The target is the probable GTP-binding protein EngB from Natranaerobius thermophilus: MKVTNAEYMASAYLSSQFPSEMYPEISFIGRSNVGKSSLINTLINRKNLAYTSKQPGKTRTINFFLINKSLYFVDLPGYGFAKVSKTMQKDWEQLVNAYLSQRNTLKLSILIIDGRHGPKDADIDMFDYLLDFERPVLLVATKMDKVKANKRKQRITEMRSALELDQDDELITFSSATGEGKNELWQIIEDLL

The starting design is a 63-residue minibinder: VPSPRNQRKIRRARVAFLLALARVRDPAEVEEIAERFEARIRRLGGSVSRAREIKEAALRRVQ

A model of the two together, with the target as the first chain:
Amino acid sequence: MKVTNAEYMASAYLSSQFPSEMYPEISFIGRSNVGKSSLINTLINRKNLAYTSKQPGKTRTINFFLINKSLYFVDLPGYGFAKVSKTMQKDWEQLVNAYLSQRNTLKLSILIIDGRHGPKDADIDMFDYLLDFERPVLLVATKMDKVKANKRKQRITEMRSALELDQDDELITFSSATGEGKNELWQIIEDLL
Amino acid sequence: VPSPRNQRKIRRARVAFLLALARVRDPAEVEEIAERFEARIRRLGGSVSRAREIKEAALRRVQ
Repeated sequence: MKVTNAEYMASAYLSSQFPSEMYPEISFIGRSNVGKSSLINTLINRKNLAYTSKQPGKTRTINFFLINKSLYFVDLPGYGFAKVSKTMQKDWEQLVNAYLSQRNTLKLSILIIDGRHGPKDADIDMFDYLLDFERPVLLVATKMDKVKANKRKQRITEMRSALELDQDDELITFSSATGEGKNELWQIIEDLL
Repeated sequence: VPSPRNQRKIRRARVAFLLALARVRDPAEVEEIAERFEARIRRLGGSVSRAREIKEAALRRVQ
């Protein structure tokens, strides 16, 4: 996709704050610090439109970005923080569950895995959680520029095995540093629009 | 009844199936994809009834 416009539209702490369902939506999900904001910014040719909050209480919002005045990119709050309160975990679950269950315009959820380290248990749990909503899910492994060239095939095989993927199941390799995967990811997004 | 591991694999197969179907507009491609995913679910010991519901919904969408 040629991105000609990208703007922040809204932040939601509660489902009552979700914008009107005017556009198809692509959601982005991943552990904190997985490179989600960098991936979003790479897709839309921006440096700092999406960013990661360093304040734990502030990372519990869903952020809506309007792309080409025709598509929402929806940035879900990161998961897998060590030592979060039970109240914060419940608030996260309520907000994310409300989004995934209520948004009829959601076309795809992109689950982002750190390609350098592979999936953690929290990533496996998130993948299983997303299955319950019966919505399309695409797996993307970020930071592939951090994997040595002679180890890439092995790392991909290990990630596919940990995620229990069949031969035909997609795992997109991505790098914000090199742009690897950007065009392939846009092609998949455009197919769903 | 499939094992817990195979039940998880069946759920993952259904999500992969949803993604594959969402990308196609040709009924013949829908049938081809559905045949592959139904075979995969049977190999895991699962029922194909849900996959067939998903296929029929996709056929209605592209017609």

The site on the target combines hydrophobic residues, including F127, L131, P136, L138, I188 and L192, with acidic ones such as D128, E134, E164, D169, E170 and D191. The binder meets it mainly through the first of its three helices.

Every structure here, and every gain, loss or tie, comes from computation rather than measurement. Each variant is compared with the reference, the best design so far, and its mutations are carried forward only if it becomes the new reference.

## Variant 1

What does R50→Y do in the binder's third helix?

Prediction: The modelled interface is about as good as before. Arginine forms a salt bridge with target E134, whereas tyrosine rests against the same residue, so this charge pair appears dispensable.

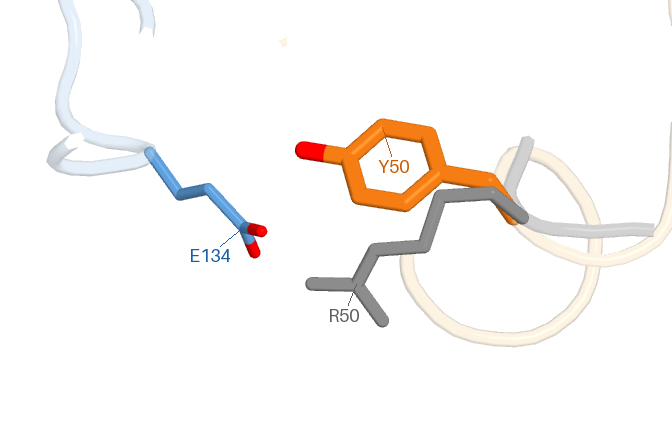
R50→Y beside target E134, with the old side chain in gray, the new one in orange and target residues in blue. Dashes in these pictures mark polar contacts in a single prediction; the text follows the consensus of the predictions, so the two can differ.

## Variant 2

How does V24→T fare in the loop after the first helix?

Prediction: It comes out behind. Neither side chain makes steady contact with the target. Elsewhere, binder R12 loses its contacts with target L131 and E164 while binder R11 gains a salt bridge, but these shifts offer no clear explanation.

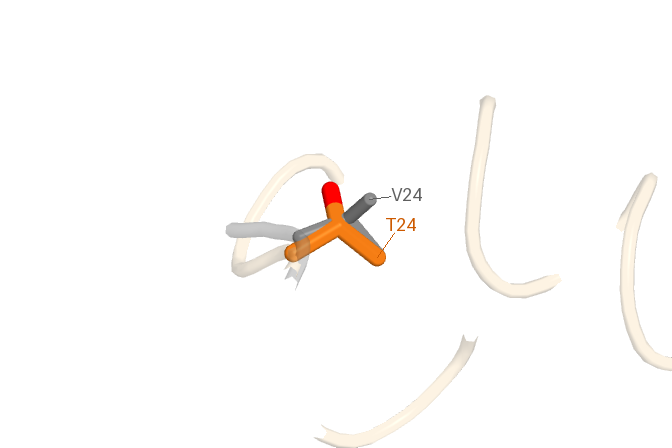
V24→T, with no target residue close enough to be drawn.

## Variant 3

What happens with R12→Q in the first helix and E29→K in the second?

Prediction: The pair is expected to destabilize the complex. Glutamine still lies against target F127 and L131, but trades salt bridges with D128 and E164 for hydrogen bonds to D169 and the E164 backbone. Binder position 29 has no lasting target contact in either form. This variant cannot separate the two effects.

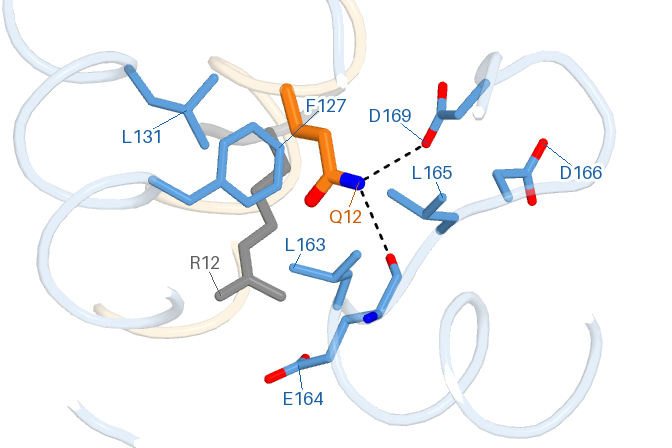
R12→Q among target F127, L131, E164 and D169.

## Variant 4

What follows from R23→M at the end of the first helix?

Prediction: The modelled interface deteriorates. Arginine forms salt bridges with target E170 and D191 and lies against I188, D191 and L192. Methionine keeps only the I188 contact, suggesting that a long, uncharged side chain does just part of the job.

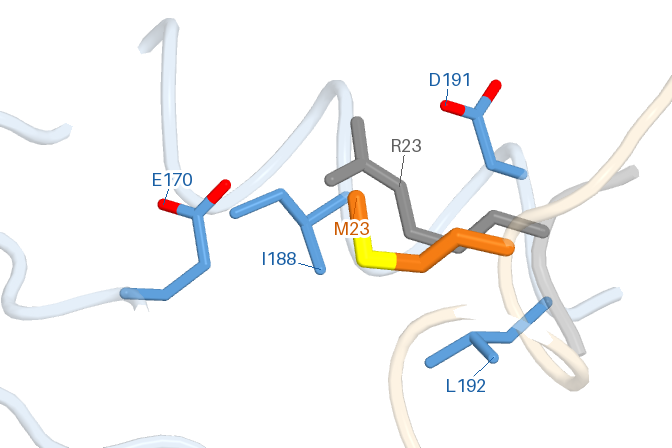
R23→M with target E170, I188, D191 and L192.

## Variant 5

How do K9→L and R12→Q fare together in the first helix?

Prediction: They come out slightly ahead, and this variant becomes the reference. Leucine touches target E164, as lysine does. Glutamine again hydrogen-bonds to target D169 and the E164 backbone, while binder R8 gains contact with target F127 and a salt bridge with D128. Neither mutation can take the credit from this comparison alone.

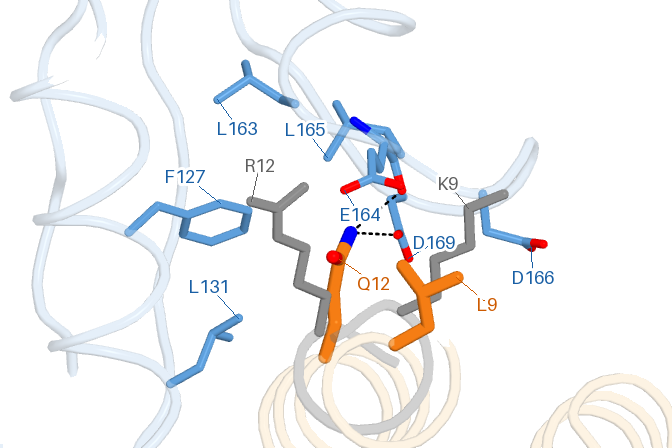
K9→L and R12→Q near target F127, L131, E164 and D169.

## Variant 6

What if Q12→R restores the arginine while binder L9 stays?

Prediction: The reversal is expected to destabilize the complex. Arginine pairs with target D128 but gives up glutamine's hydrogen bonds to E164 and D169, and binder R8 loses its own bridge to target D128. With L9 present, glutamine is therefore favored, perhaps because it engages the target loop and leaves that aspartate to binder R8.

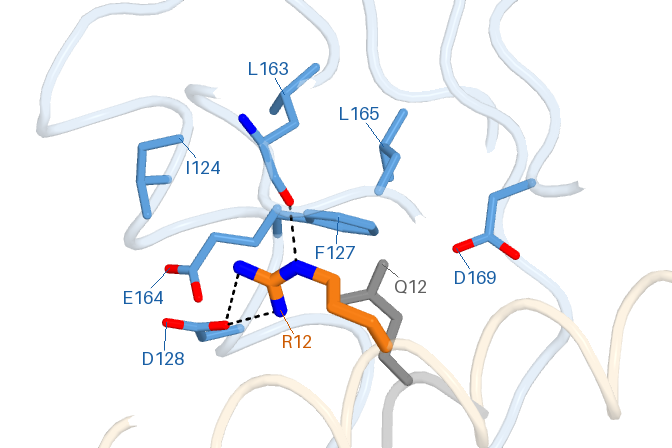
Q12→R among target F127, D128, L163, E164 and D169.

## Variant 7

What is the effect of combining V15→F and R23→N in the first helix?

Prediction: The variant falls far behind, and the binder cannot be placed reliably on the target. In the reference, V15 nestles among target L131, E134, P136 and V137, and binder R23 reaches target E170 and D191. Phenylalanine may be too bulky, and asparagine is short and uncharged, but their effects cannot be separated.

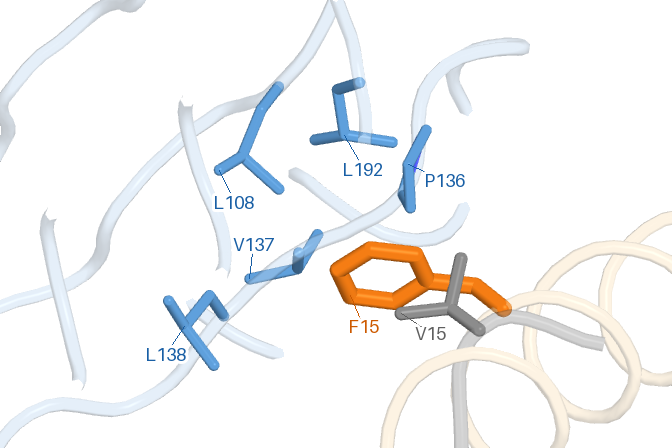
V15→F near target L108, P136, V137, L138 and L192, with the old binder laid onto the new pose.

## Variant 8

How does an aromatic ring compare with arginine in R23→F?

Prediction: The modelled interface deteriorates sharply. Phenylalanine sits against target E170 and D191 without being able to form salt bridges, and this position's contacts with I188 and L192 disappear. A nonpolar ring is probably a poor partner for these carboxylates.

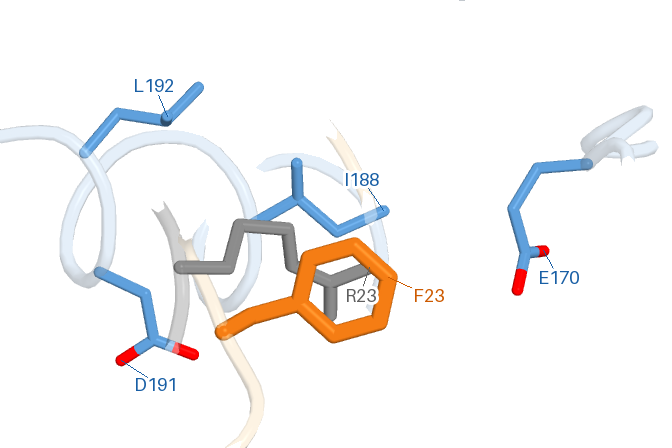
R23→F with target E170, I188, D191 and L192.

## Variant 9

Does L19→F, in the first helix, make a difference?

Prediction: It comes out about level and is not kept. Phenylalanine retains leucine's contacts with target P136 and L192 and adds L108, L138 and I188. However, binder R23 loses its salt bridge with target D191, which may offset the broader hydrophobic contact.

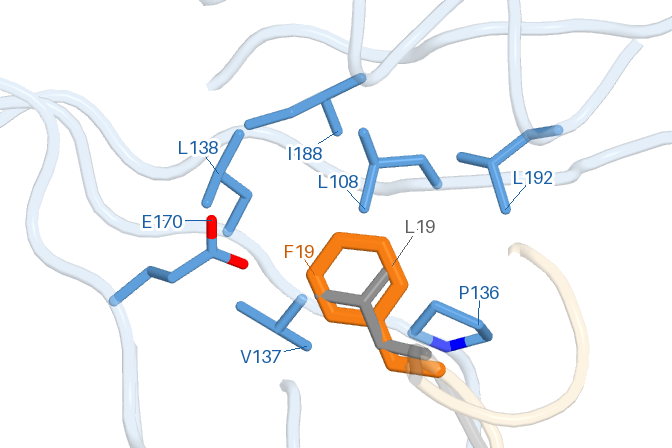
L19→F among target L108, P136, L138, I188 and L192.

## Variant 10

What does R23→W do at the end of the same helix?

Prediction: It is expected to destabilize the complex greatly. No trustworthy binding arrangement emerges, so tryptophan's contacts are unknown. Like methionine and phenylalanine, it lacks the positive charge that seems to matter beside target E170 and D191.

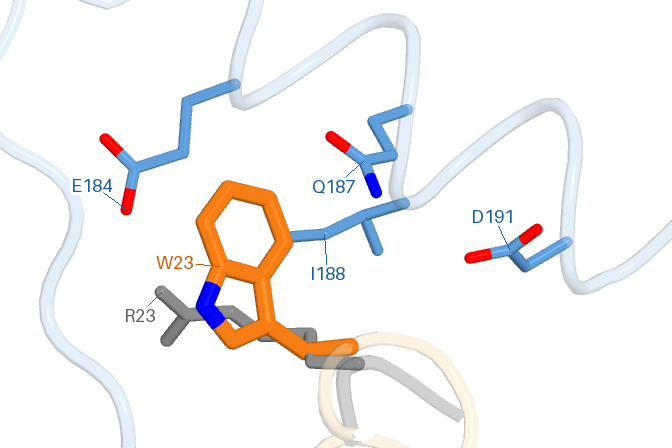
R23→W near target E184, Q187, I188 and D191, with the old binder laid onto the new pose.

## Variant 11

How does R8→M fare near the start of the first helix?

Prediction: It comes out far behind, leaving the binder's placement uncertain. In the reference, arginine lies against target F127 and forms a salt bridge with D128. Methionine could offer nonpolar contact but no charge, which points to the salt bridge as the likely loss.

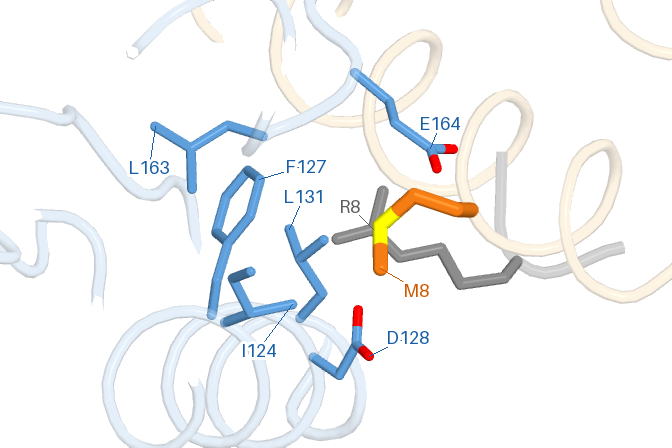
R8→M near target F127, D128, L131 and E164.

## Variant 12

What happens when F37→A removes a ring from the second helix?

Prediction: The modelled interface improves, making this the new reference. Neither residue has a steady target contact, yet binder L18 gains contact with target E134, binder L19 reaches target L138, and binder R50 pairs with target E134. Some contacts are lost, including the bridge from binder R25 to target D191. The benefit is presumably indirect, perhaps through how the helices settle together.

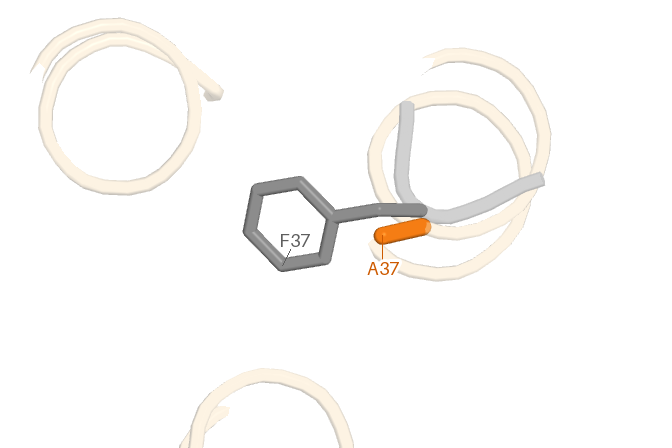
F37→A, with no target residue near enough to be shown.

## Variant 13

What comes of A22→G late in the first helix?

Prediction: It is expected to stabilize the complex slightly, and it joins the reference. Both alanine and glycine only graze target D191 and L192. Glycine usually makes a helix less stable, and the contacts do not explain this small gain.

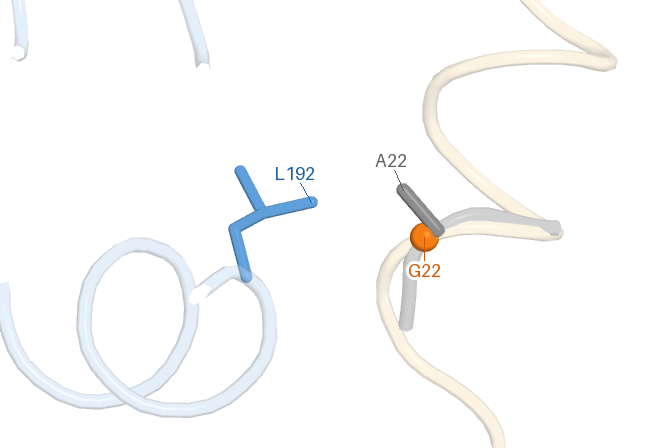
A22→G beside target L192.

## Variant 14

What about R14→H in the first helix with I33→L in the second?

Prediction: The result is roughly a tie, so the reference stands. Histidine only brushes target E134, where arginine forms a salt bridge, and binder position 33 makes no steady target contact either way. In this pairing, losing the bridge appears to cost little.

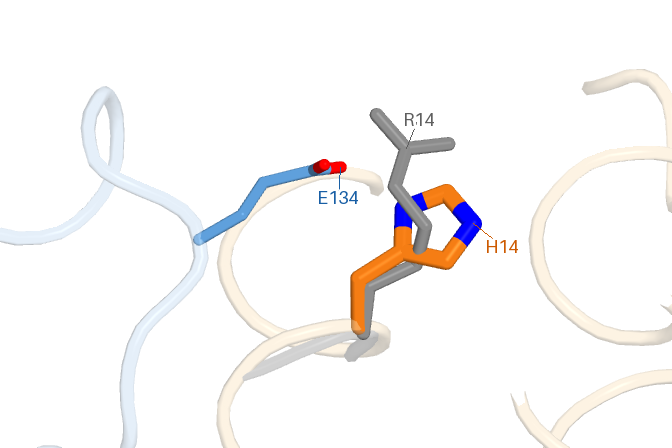
R14→H beside target E134.

## Variant 15

How do V15→M and L18→V, a helical turn apart, perform together?

Prediction: The modelled interface deteriorates. Methionine exchanges valine's contact with target V137 for one with R135, while the shorter residue at binder position 18 keeps target P136 but loses E134. Binder L19 also loses contact with target P136. Either mutation, or both, may disturb the fit around this target loop.

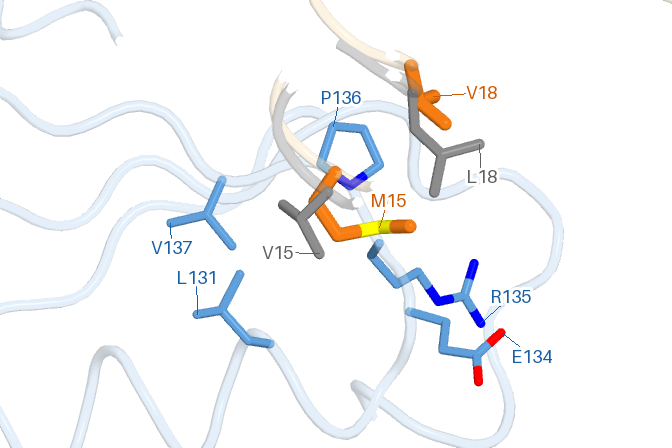
V15→M and L18→V with target L131, E134, R135, P136 and V137.

## Variant 16

What does I33→L do on its own?

Prediction: The modelled interface holds about steady, and the mutation is not retained. Neither isomer engages the target consistently, and only scattered contacts shift elsewhere. This also suggests that R14→H is close to neutral in variant 14.

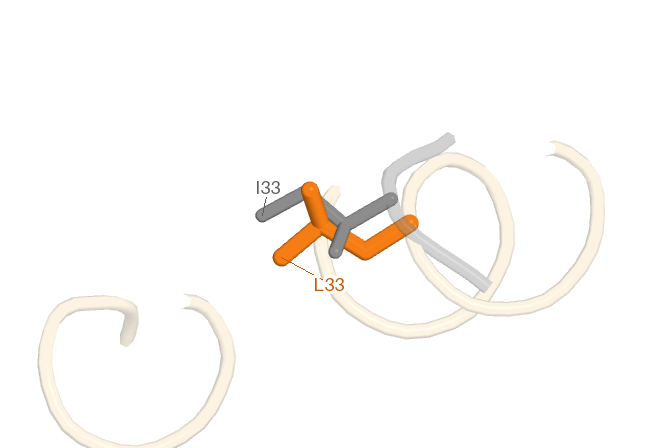
I33→L, with no target residue close enough to appear.

## Variant 17

Where does V15→Y leave the design?

Prediction: It comes out far behind. Tyrosine hydrogen-bonds to the backbone of target E134 and R135 but loses valine's contacts with L131 and V137. Binder Q12 also loses target L131, and binder L19 loses target P136. The ring probably fits too poorly for its new hydrogen bonds to compensate.

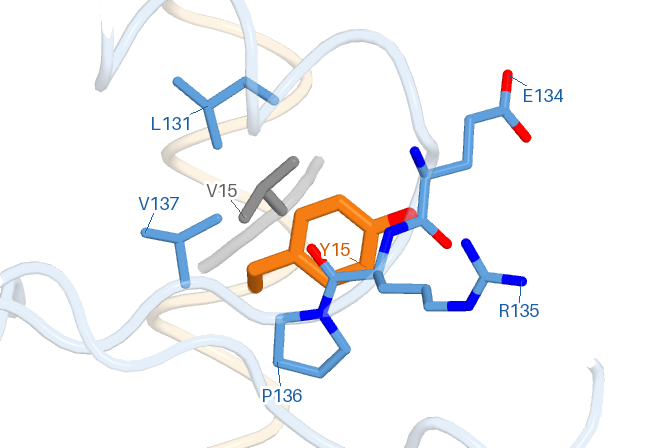
V15→Y with target L131, E134, R135, P136 and V137.

## The resulting design

The best design carries K9→L, R12→Q, A22→G and F37→A: VPSPRNQRLIRQARVAFLLALGRVRDPAEVEEIAERAEARIRRLGGSVSRAREIKEAALRRVQ

It comes out far ahead of the start in the prediction, and its interface is modelled with confidence.

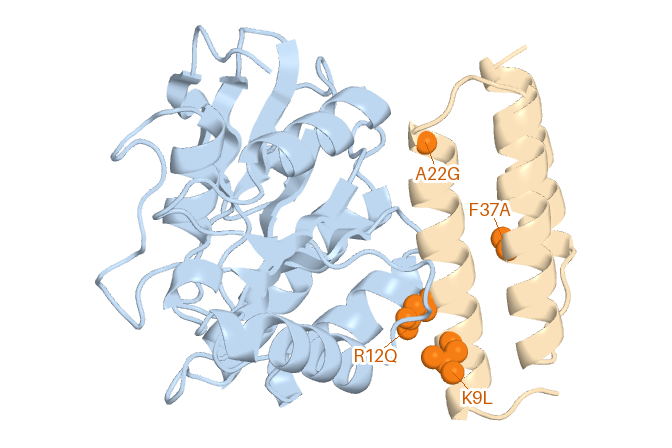
The whole final complex, with the target in pale blue, the binder in pale orange and side chains that differ from the start as orange spheres.

## What does this target want from a binder?

The predictions favor a first helix with a hydrophobic middle and an arginine toward each end: R8 facing target D128, and R23 facing target E170 and D191. Every variant that replaces either with an uncharged residue falls behind. The salt bridges from binder R14 and R50 to target E134 appear more expendable.

Between those ends, binder position 12 favors glutamine over arginine, at least alongside L9, with hydrogen bonds to target E164 and D169. Binder V15, L18 and L19 cover the patch around target P136. Position 19 accepts leucine or phenylalanine, but position 15 seems to need a compact hydrophobic side chain. All variants that enlarge it do worse, although only tyrosine is tested alone.

Outside the main contacts, the predictions favor alanine at binder position 37 and, slightly, glycine at 22. Above all, they argue against adding bulk at position 15 or removing the positive charge at 8 or 23.